# Nanobody design against a Hymenobacter 4-fold beta flower domain-containing protein

Target sequence (possibly one domain of the protein): MKTKVYRWNGQYFGFIYNDRLFDKNSKYLGWIDGGEVWQKNGHYLGEIVDECYILRRVNMAARAVRAVRATPAVPAVPAAPAARAARAARASTVDALDQY

Starting nanobody (VHH): EVQLVESGGGLVQPGGSLRLSCTTSTSIARFVLMGWYRQAPGKQRELVASIDKDGETYYADSMKGRFTISRDNARNTVFLEMNNLTTEDTAVYYCNAVAWKDWNGVKMYWGQGTQVTVSS

The two are predicted to dock like this:
Amino acid sequence: MKTKVYRWNGQYFGFIYNDRLFDKNSKYLGWIDGGEVWQKNGHYLGEIVDECYILRRVNMAARAVRAVRATPAVPAVPAAPAARAARAARASTVDALDQY
Amino acid sequence: EVQLVESGGGLVQPGGSLRLSCTTSTSIARFVLMGWYRQAPGKQRELVASIDKDGETYYADSMKGRFTISRDNARNTVFLEMNNLTTEDTAVYYCNAVAWKDWNGVKMYWGQGTQVTVSS
Repeated sequence: MKTKVYRWNGQYFGFIYNDRLFDKNSKYLGWIDGGEVWQKNGHYLGEIVDECYILRRVNMAARAVRAVRATPAVPAVPAAPAARAARAARASTVDALDQY
Repeated sequence: EVQLVESGGGLVQPGGSLRLSCTTSTSIARFVLMGWYRQAPGKQRELVASIDKDGETYYADSMKGRFTISRDNARNTVFLEMNNLTTEDTAVYYCNAVAWKDWNGVKMYWGQGTQVTVSS
């Protein structure tokens, strides 16, 4: 099942499929492990919040890089969902997807 | 080199107002988050308010309704308007900016602080 992922401002960003993160064009970006999201180059990205958002705490220690995981097969591009309302800002966090 | 310069602090009577400014040496559009922290004597530094690059704001509970954060990208400045001040608002106020840093995550920048004193 493809879980839709949104920017904190409500814009559709992409999806999670089989614990892999893709943008809206099915470009592979990284993997999910225990609620944490890691970029395809092995660097920490952020935490999943409310199933469909990814936030980065700005007040946390740097995470050690992890071994790169195998690149998945490219999934079919899903239909884009409607945008959502922007979420209220949270203390000491930013939208991790701002990097993309 | 990023530099943050605060201004607008001073002495004010209870119930009064102040407007703090923080001007950056580079475009503020590059920062993912900017904000204001404060530190009263004998206390830890605490977040007061923040504003992201999309203009979404956060306020600590005790500041809601009294303080307003805003940004002016053209002037590379972030403001904190403080109203209905009490003696409990006396502190050094610090400007803060956050940028993405490659593989290390984020980089935080701090100003030198500006004193706000609320006293009869």

The site combines target strands (R56, V94), loops (H43, V58, A89 to A91) and a helix (A96, D98, Q99). Numbering is sequential along each chain and follows no antibody scheme.

In the starting binder, V32 and L33 of CDR1 cover target V94. In CDR2, K53 forms a salt bridge with target D98, and Y58 lies along target A89 to A91, where framework L47 also meets A91. In CDR3, W100 reaches the target helix, W103 rests on target H43, and V98, V106 and M108 gather around target V58.

All structures and effects described here come from computational prediction, and none is measured. Each trial mutates the baseline, the best design so far, and its mutations are dropped unless stated otherwise.

## Trial 1: W100I

On this prediction, W100I would make binding weaker. The binder's tryptophan touches target R56, V94, A96, D98 and Q99, and hydrogen bonds to D98. Isoleucine is smaller and has no side-chain donor, which may explain the loss, although the variant cannot be placed reliably on the target.

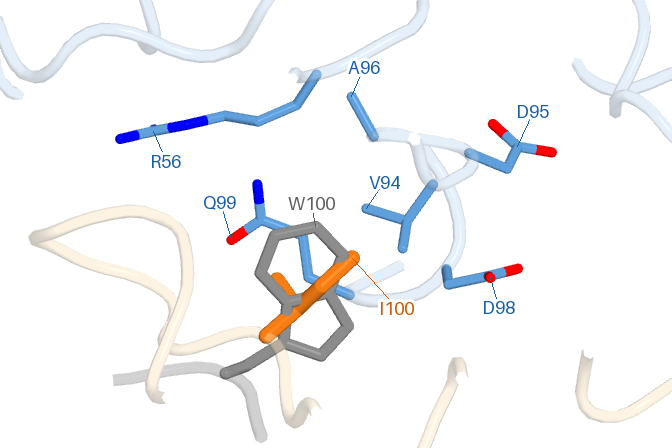
W100I beside target R56, V94 and D98, with the old side chain in gray, the new one in orange and target residues in blue. Each close-up shows one of several predicted models, with close polar atoms joined by dashes; a bond that most other predictions lack is treated as absent in the text.

## Trial 2: W100Y

The predicted consequence of W100Y for complex formation is a loss. Tyrosine hydrogen bonds to the backbone of target D95 and touches Q99, but gives up tryptophan's other contacts. Binder K53 gains packing against target D98, and binder D54 a hydrogen bond to target N9, yet these apparently cannot make up for the broad indole ring.

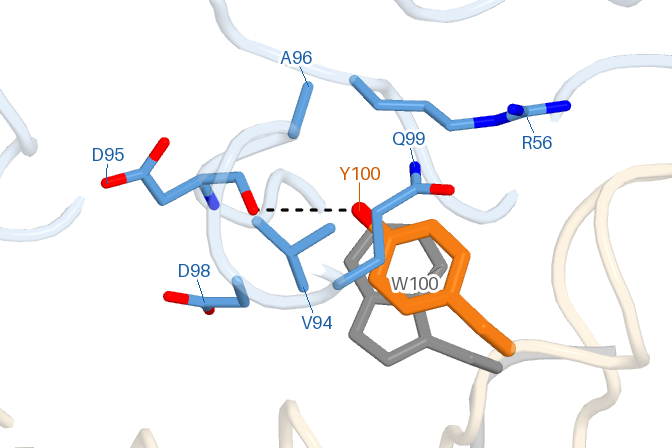
W100Y with target D95, D98 and Q99.

## Trial 3: W100I/V106I

Consider W100I/V106I, which tends to worsen predicted binding. I100 keeps only target Q99 of tryptophan's partners, while I106 stays on target V58 and also reaches R56. The contacts lost at position 100 are the likelier cause, since W100I is also unfavorable alone.

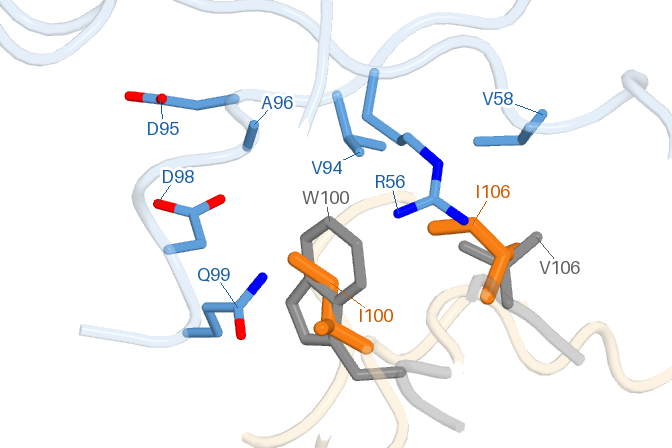
W100I/V106I with target R56, V58 and Q99.

## Trial 4: L33Y

On this prediction, L33Y would make binding much weaker. The CDR1 leucine makes a hydrophobic contact with target V94, and the variant has no dependable binding geometry. A longer, rigid ring with a polar tip may fit poorly against this strand.

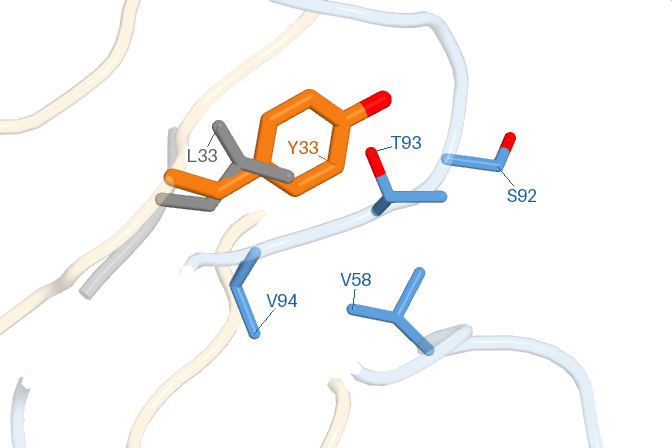
L33Y near target V58, T93 and V94.

## Trial 5: Y58W/W103Y/N104A

For Y58W/W103Y/N104A, the computed effect on complex formation is a gain, and the variant becomes the baseline. W58 covers the same target loop, A89 to A91, as the tyrosine it replaces. Y103 stays on target H43, and position 104 only grazes target R56 before and after. Binder K53 also gains packing against target D98.

A larger ring at 58 may cover the loop better, but the mutated residues keep their partners, and none can be credited alone.

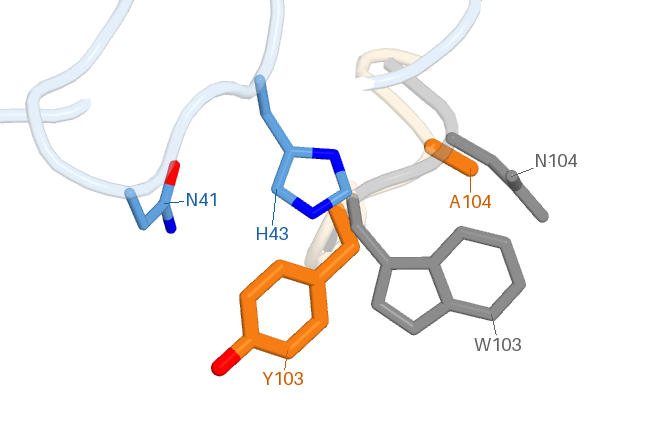
W103Y and N104A with target N41 and H43.

## Trial 6: V32L/V106L

Consider V32L/V106L, which is expected to worsen binding. As in the baseline, position 32 meets target V94 and D98, and position 106 meets target R56 and V58. The contacts do not explain the loss, though one or both positions may prefer a beta-branched shape.

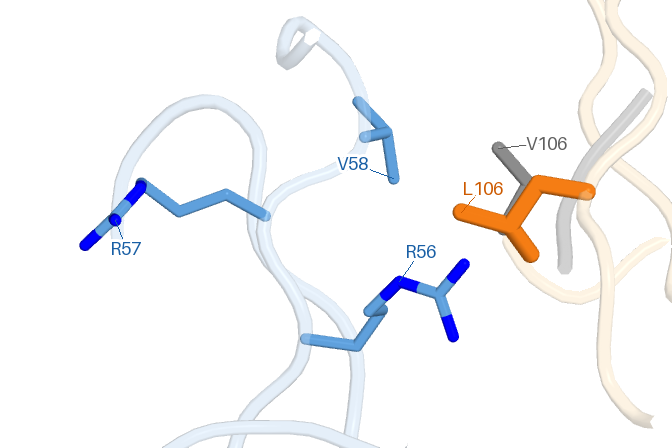
V106L against target R56, R57 and V58.

## Trial 7: W100E/Y103V

On this prediction, W100E/Y103V would weaken binding greatly. Two CDR3 rings are removed, one from the target helix and one from target H43, and no convincing complex emerges. Glutamate could also be repelled by target D98, although the two mutations are not separated here.

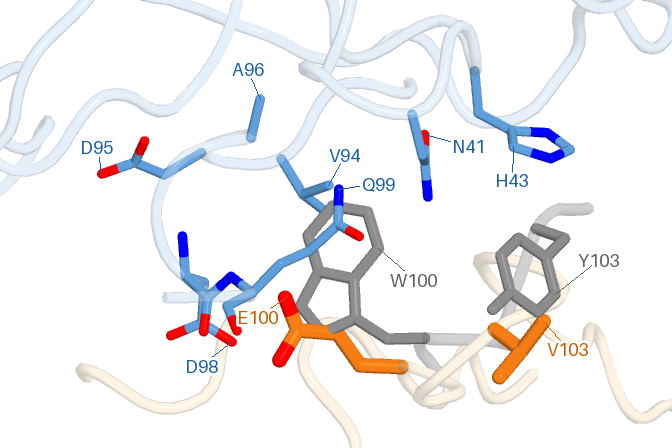
W100E/Y103V laid onto the baseline pose, near target H43, V94 and D98.

## Trial 8: L33D/E56L

The modelled result of L33D/E56L is a large loss in binding. D33 almost loses touch with target V94, and binder V106 no longer rests against target R56. Position 56 in CDR2 stays peripheral, trading a faint contact with target A89 for faint ones with W8 and R87. Placing a charge beside hydrophobic V94 is a plausible cause.

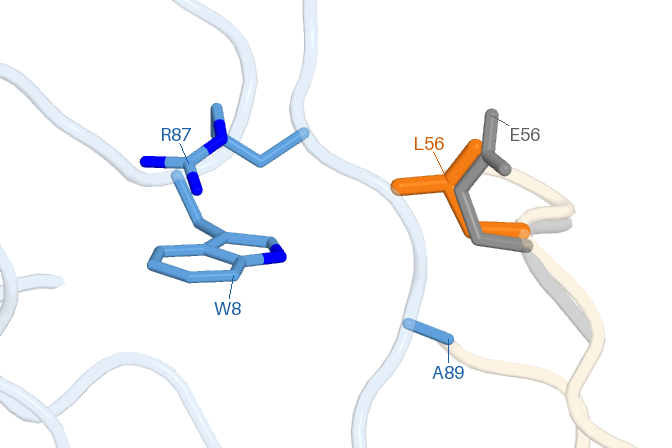
E56L with target W8, R87 and A89.

## Trial 9: V106I

Consider V106I, which tends to improve predicted binding and is carried into the baseline. Both side chains lie against target R56 and V58. Isoleucine keeps valine's beta branch and adds a carbon, which may fill the space more snugly. This supports the reading that W100I drives the loss in trial 3.

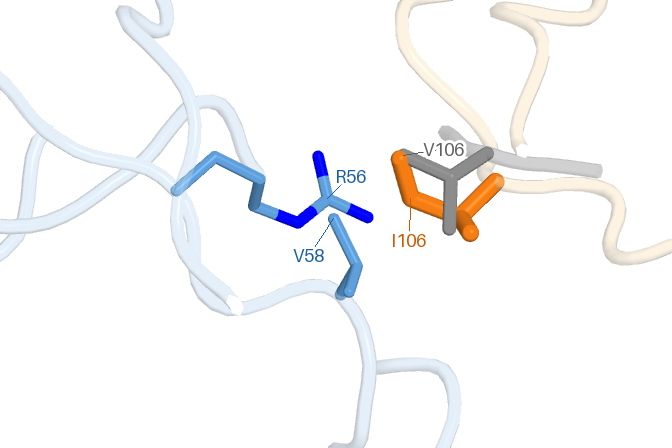
V106I against target R56 and V58.

## Trial 10: W100N/Y103Q/A104Q

On this prediction, W100N/Y103Q/A104Q would make binding far weaker. In the baseline, W100 spans target V94 and the helix, Y103 touches target H43, and Y103 and A104 make backbone hydrogen bonds to target Q39 and R56, respectively. The variant's placement is uncertain, but flexible amides probably cannot replace the packing of the rings.

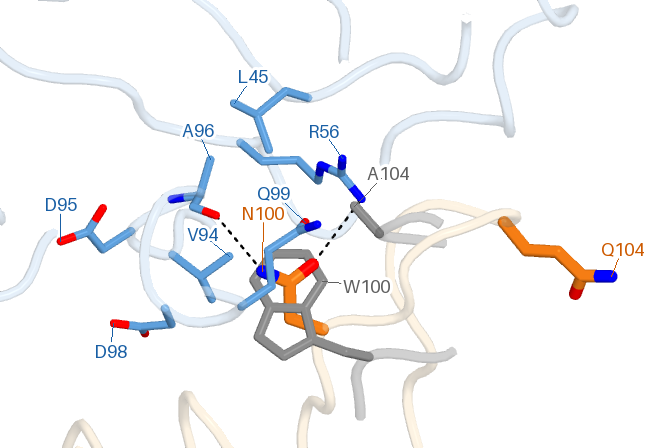
W100N and A104Q with target L45, R56 and D98.

## Trial 11: T57S/V98L/G105P

For T57S/V98L/G105P, the predicted consequence is a large loss, with no well-defined complex. In the baseline, binder T57 and G105 only brush target A89 and R56, respectively, while V98 sits on target V58. Proline may distort CDR3 where glycine allows freedom, or leucine may crowd V58. The trial cannot distinguish these ideas.

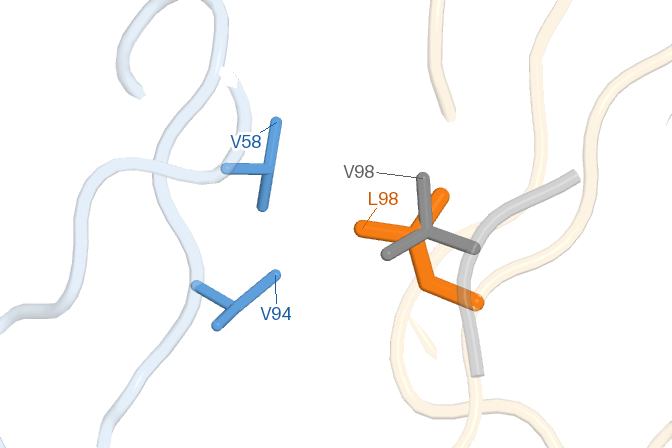
V98L near target V58 and V94.

## Trial 12: L33W/V98Y/I106Y

Consider L33W/V98Y/I106Y, which sharply worsens computed binding. Bulky rings replace aliphatic side chains that face target V94, V58 and R56, and the binder finds no reliable position. Crowding is a reasonable inference and agrees with the result for L33Y.

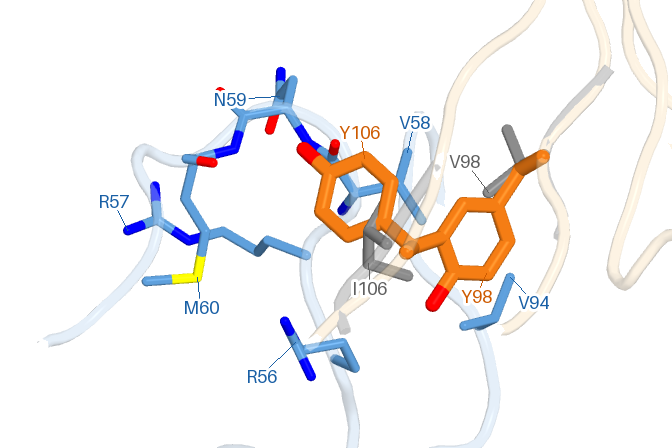
V98Y and I106Y laid onto the baseline pose, near target R56, V58 and V94.

## Trial 13: K53D

On this prediction, K53D would make binding much weaker. Lysine pairs with target D98, whereas aspartate would bring like charges together. The variant gives no trustworthy structure, but this single mutation suggests that the salt bridge matters.

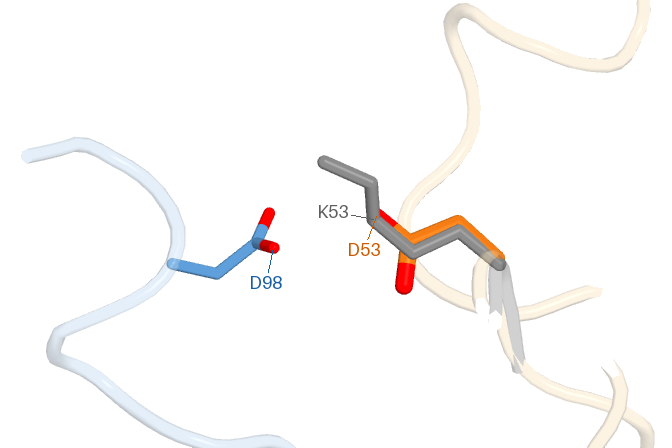
K53D laid onto the baseline pose, beside target D98.

## Trial 14: L33N/D54G/M108Q

The computed effect of L33N/D54G/M108Q on complex formation is a large loss. N33 still touches target V94, and Q108 exchanges methionine's packing against target V58 for a hydrogen bond to its backbone. Position 54 has no consistent partner either way. Polar amides probably cover the two valines less favorably than hydrophobic side chains do.

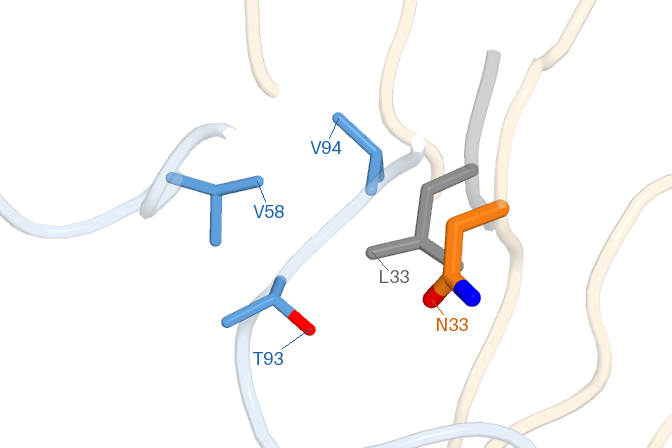
L33N with target V58, T93 and V94.

## Trial 15: W58Y/W100I

Consider W58Y/W100I, which is expected to worsen binding greatly. Y58 keeps the contacts with target A89 to A91, but I100 again reaches only target Q99 and loses the hydrogen bond to D98. This fits the earlier W100I trials, though the reversion at 58 may add to the cost.

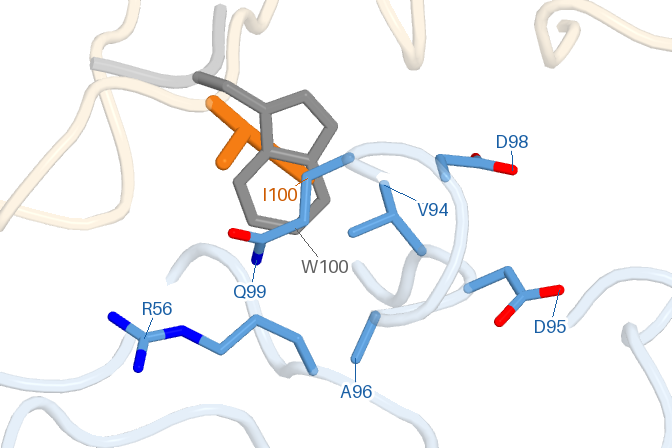
W100I with target V94, D98 and Q99.

## Trial 16: V32T/Y103R/I106E

On this prediction, V32T/Y103R/I106E would leave binding far weaker. The mutations put a hydroxyl by target V94, a positive charge by H43 and a negative charge by V58 and R56. With no settled geometry for the variant, lost hydrophobic and aromatic packing is only a likely explanation.

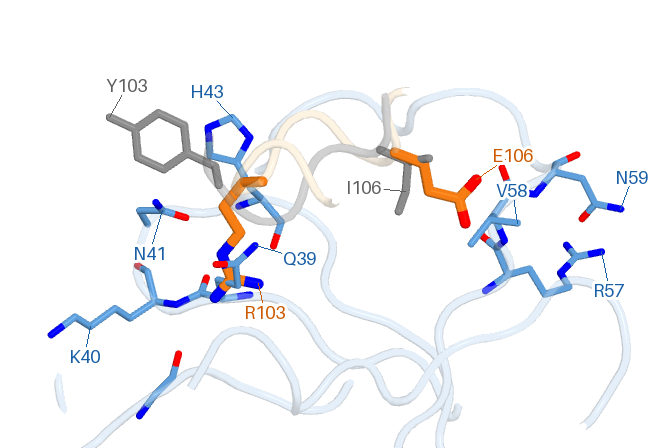
Y103R and I106E laid onto the baseline pose, near target Q39, H43 and V58.

## Trial 17: D54Y

For D54Y, the predicted consequence for complex formation is essentially no difference, so the baseline keeps D54. The aspartate has no stable target contact, while tyrosine hydrogen bonds to target D98. The new bond may do little more than replace one to water.

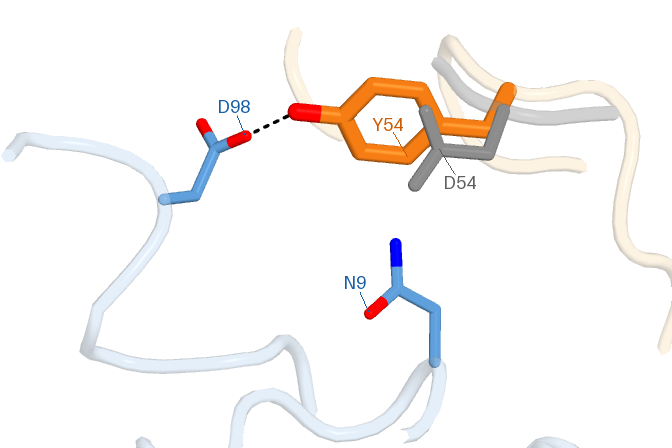
D54Y with target N9 and D98.

## Trial 18: K53R/E56G

Consider K53R/E56G, which tends to improve predicted binding and becomes the baseline. R53 preserves the salt bridge with target D98, and G56 lightly touches target A89 where glutamate has no lasting contact. Arginine may pair better with the carboxylate, or glycine may relax CDR2, but neither mutation is tested alone.

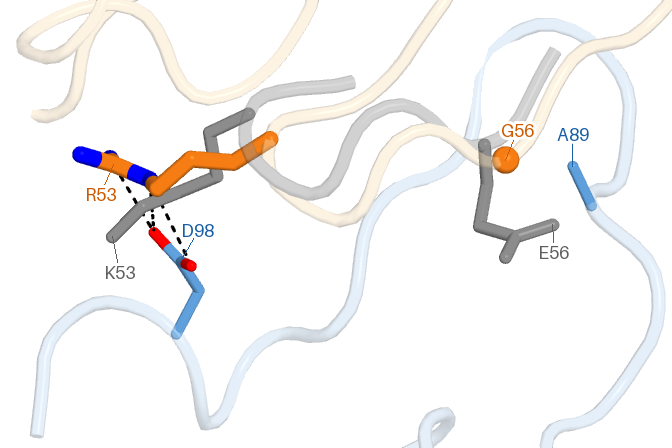
K53R/E56G with target A89 and D98.

## The best design

The best design carries K53R/E56G/Y58W/W103Y/N104A/V106I. It is predicted to bind far better than the starting nanobody, and its interface is modelled with confidence.

Final sequence: EVQLVESGGGLVQPGGSLRLSCTTSTSIARFVLMGWYRQAPGKQRELVASIDRDGGTWYADSMKGRFTISRDNARNTVFLEMNNLTTEDTAVYYCNAVAWKDYAGIKMYWGQGTQVTVSS

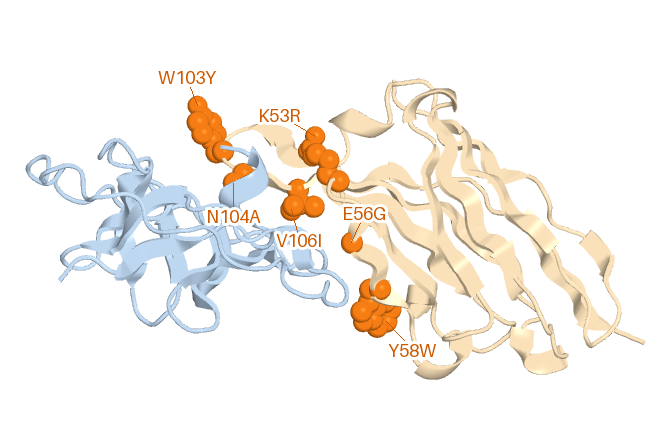
The whole final complex, with the target in pale blue, the binder in pale orange and side chains that differ from the start as orange spheres.

## What this target wants from a binder

At the target helix, the predictions favor tryptophan at binder position 100 and a positive side chain at 53, both engaging target D98. Target V94 and V58 are best served by aliphatic cover: binder V32 and L33 for the first, and V98, I106 and M108 for the second. Isoleucine at 106 is the only gain isolated by a single mutation.

Aromatic residues suit the target loops, with binder W58 on A89 to A91 and Y103 on N41 and H43. Binder L47 adds contact with target A91, and backbone hydrogen bonds link Y103 and A104 to target Q39 and R56. W58, Y103 and A104 are favored as a group, as are R53 and G56.

The predictions argue against shrinking W100, reversing the charge at 53, or putting bulky rings or polar groups in place of the aliphatic side chains on the two target valines. They favor preserving that packing over trading it for new hydrogen bonds.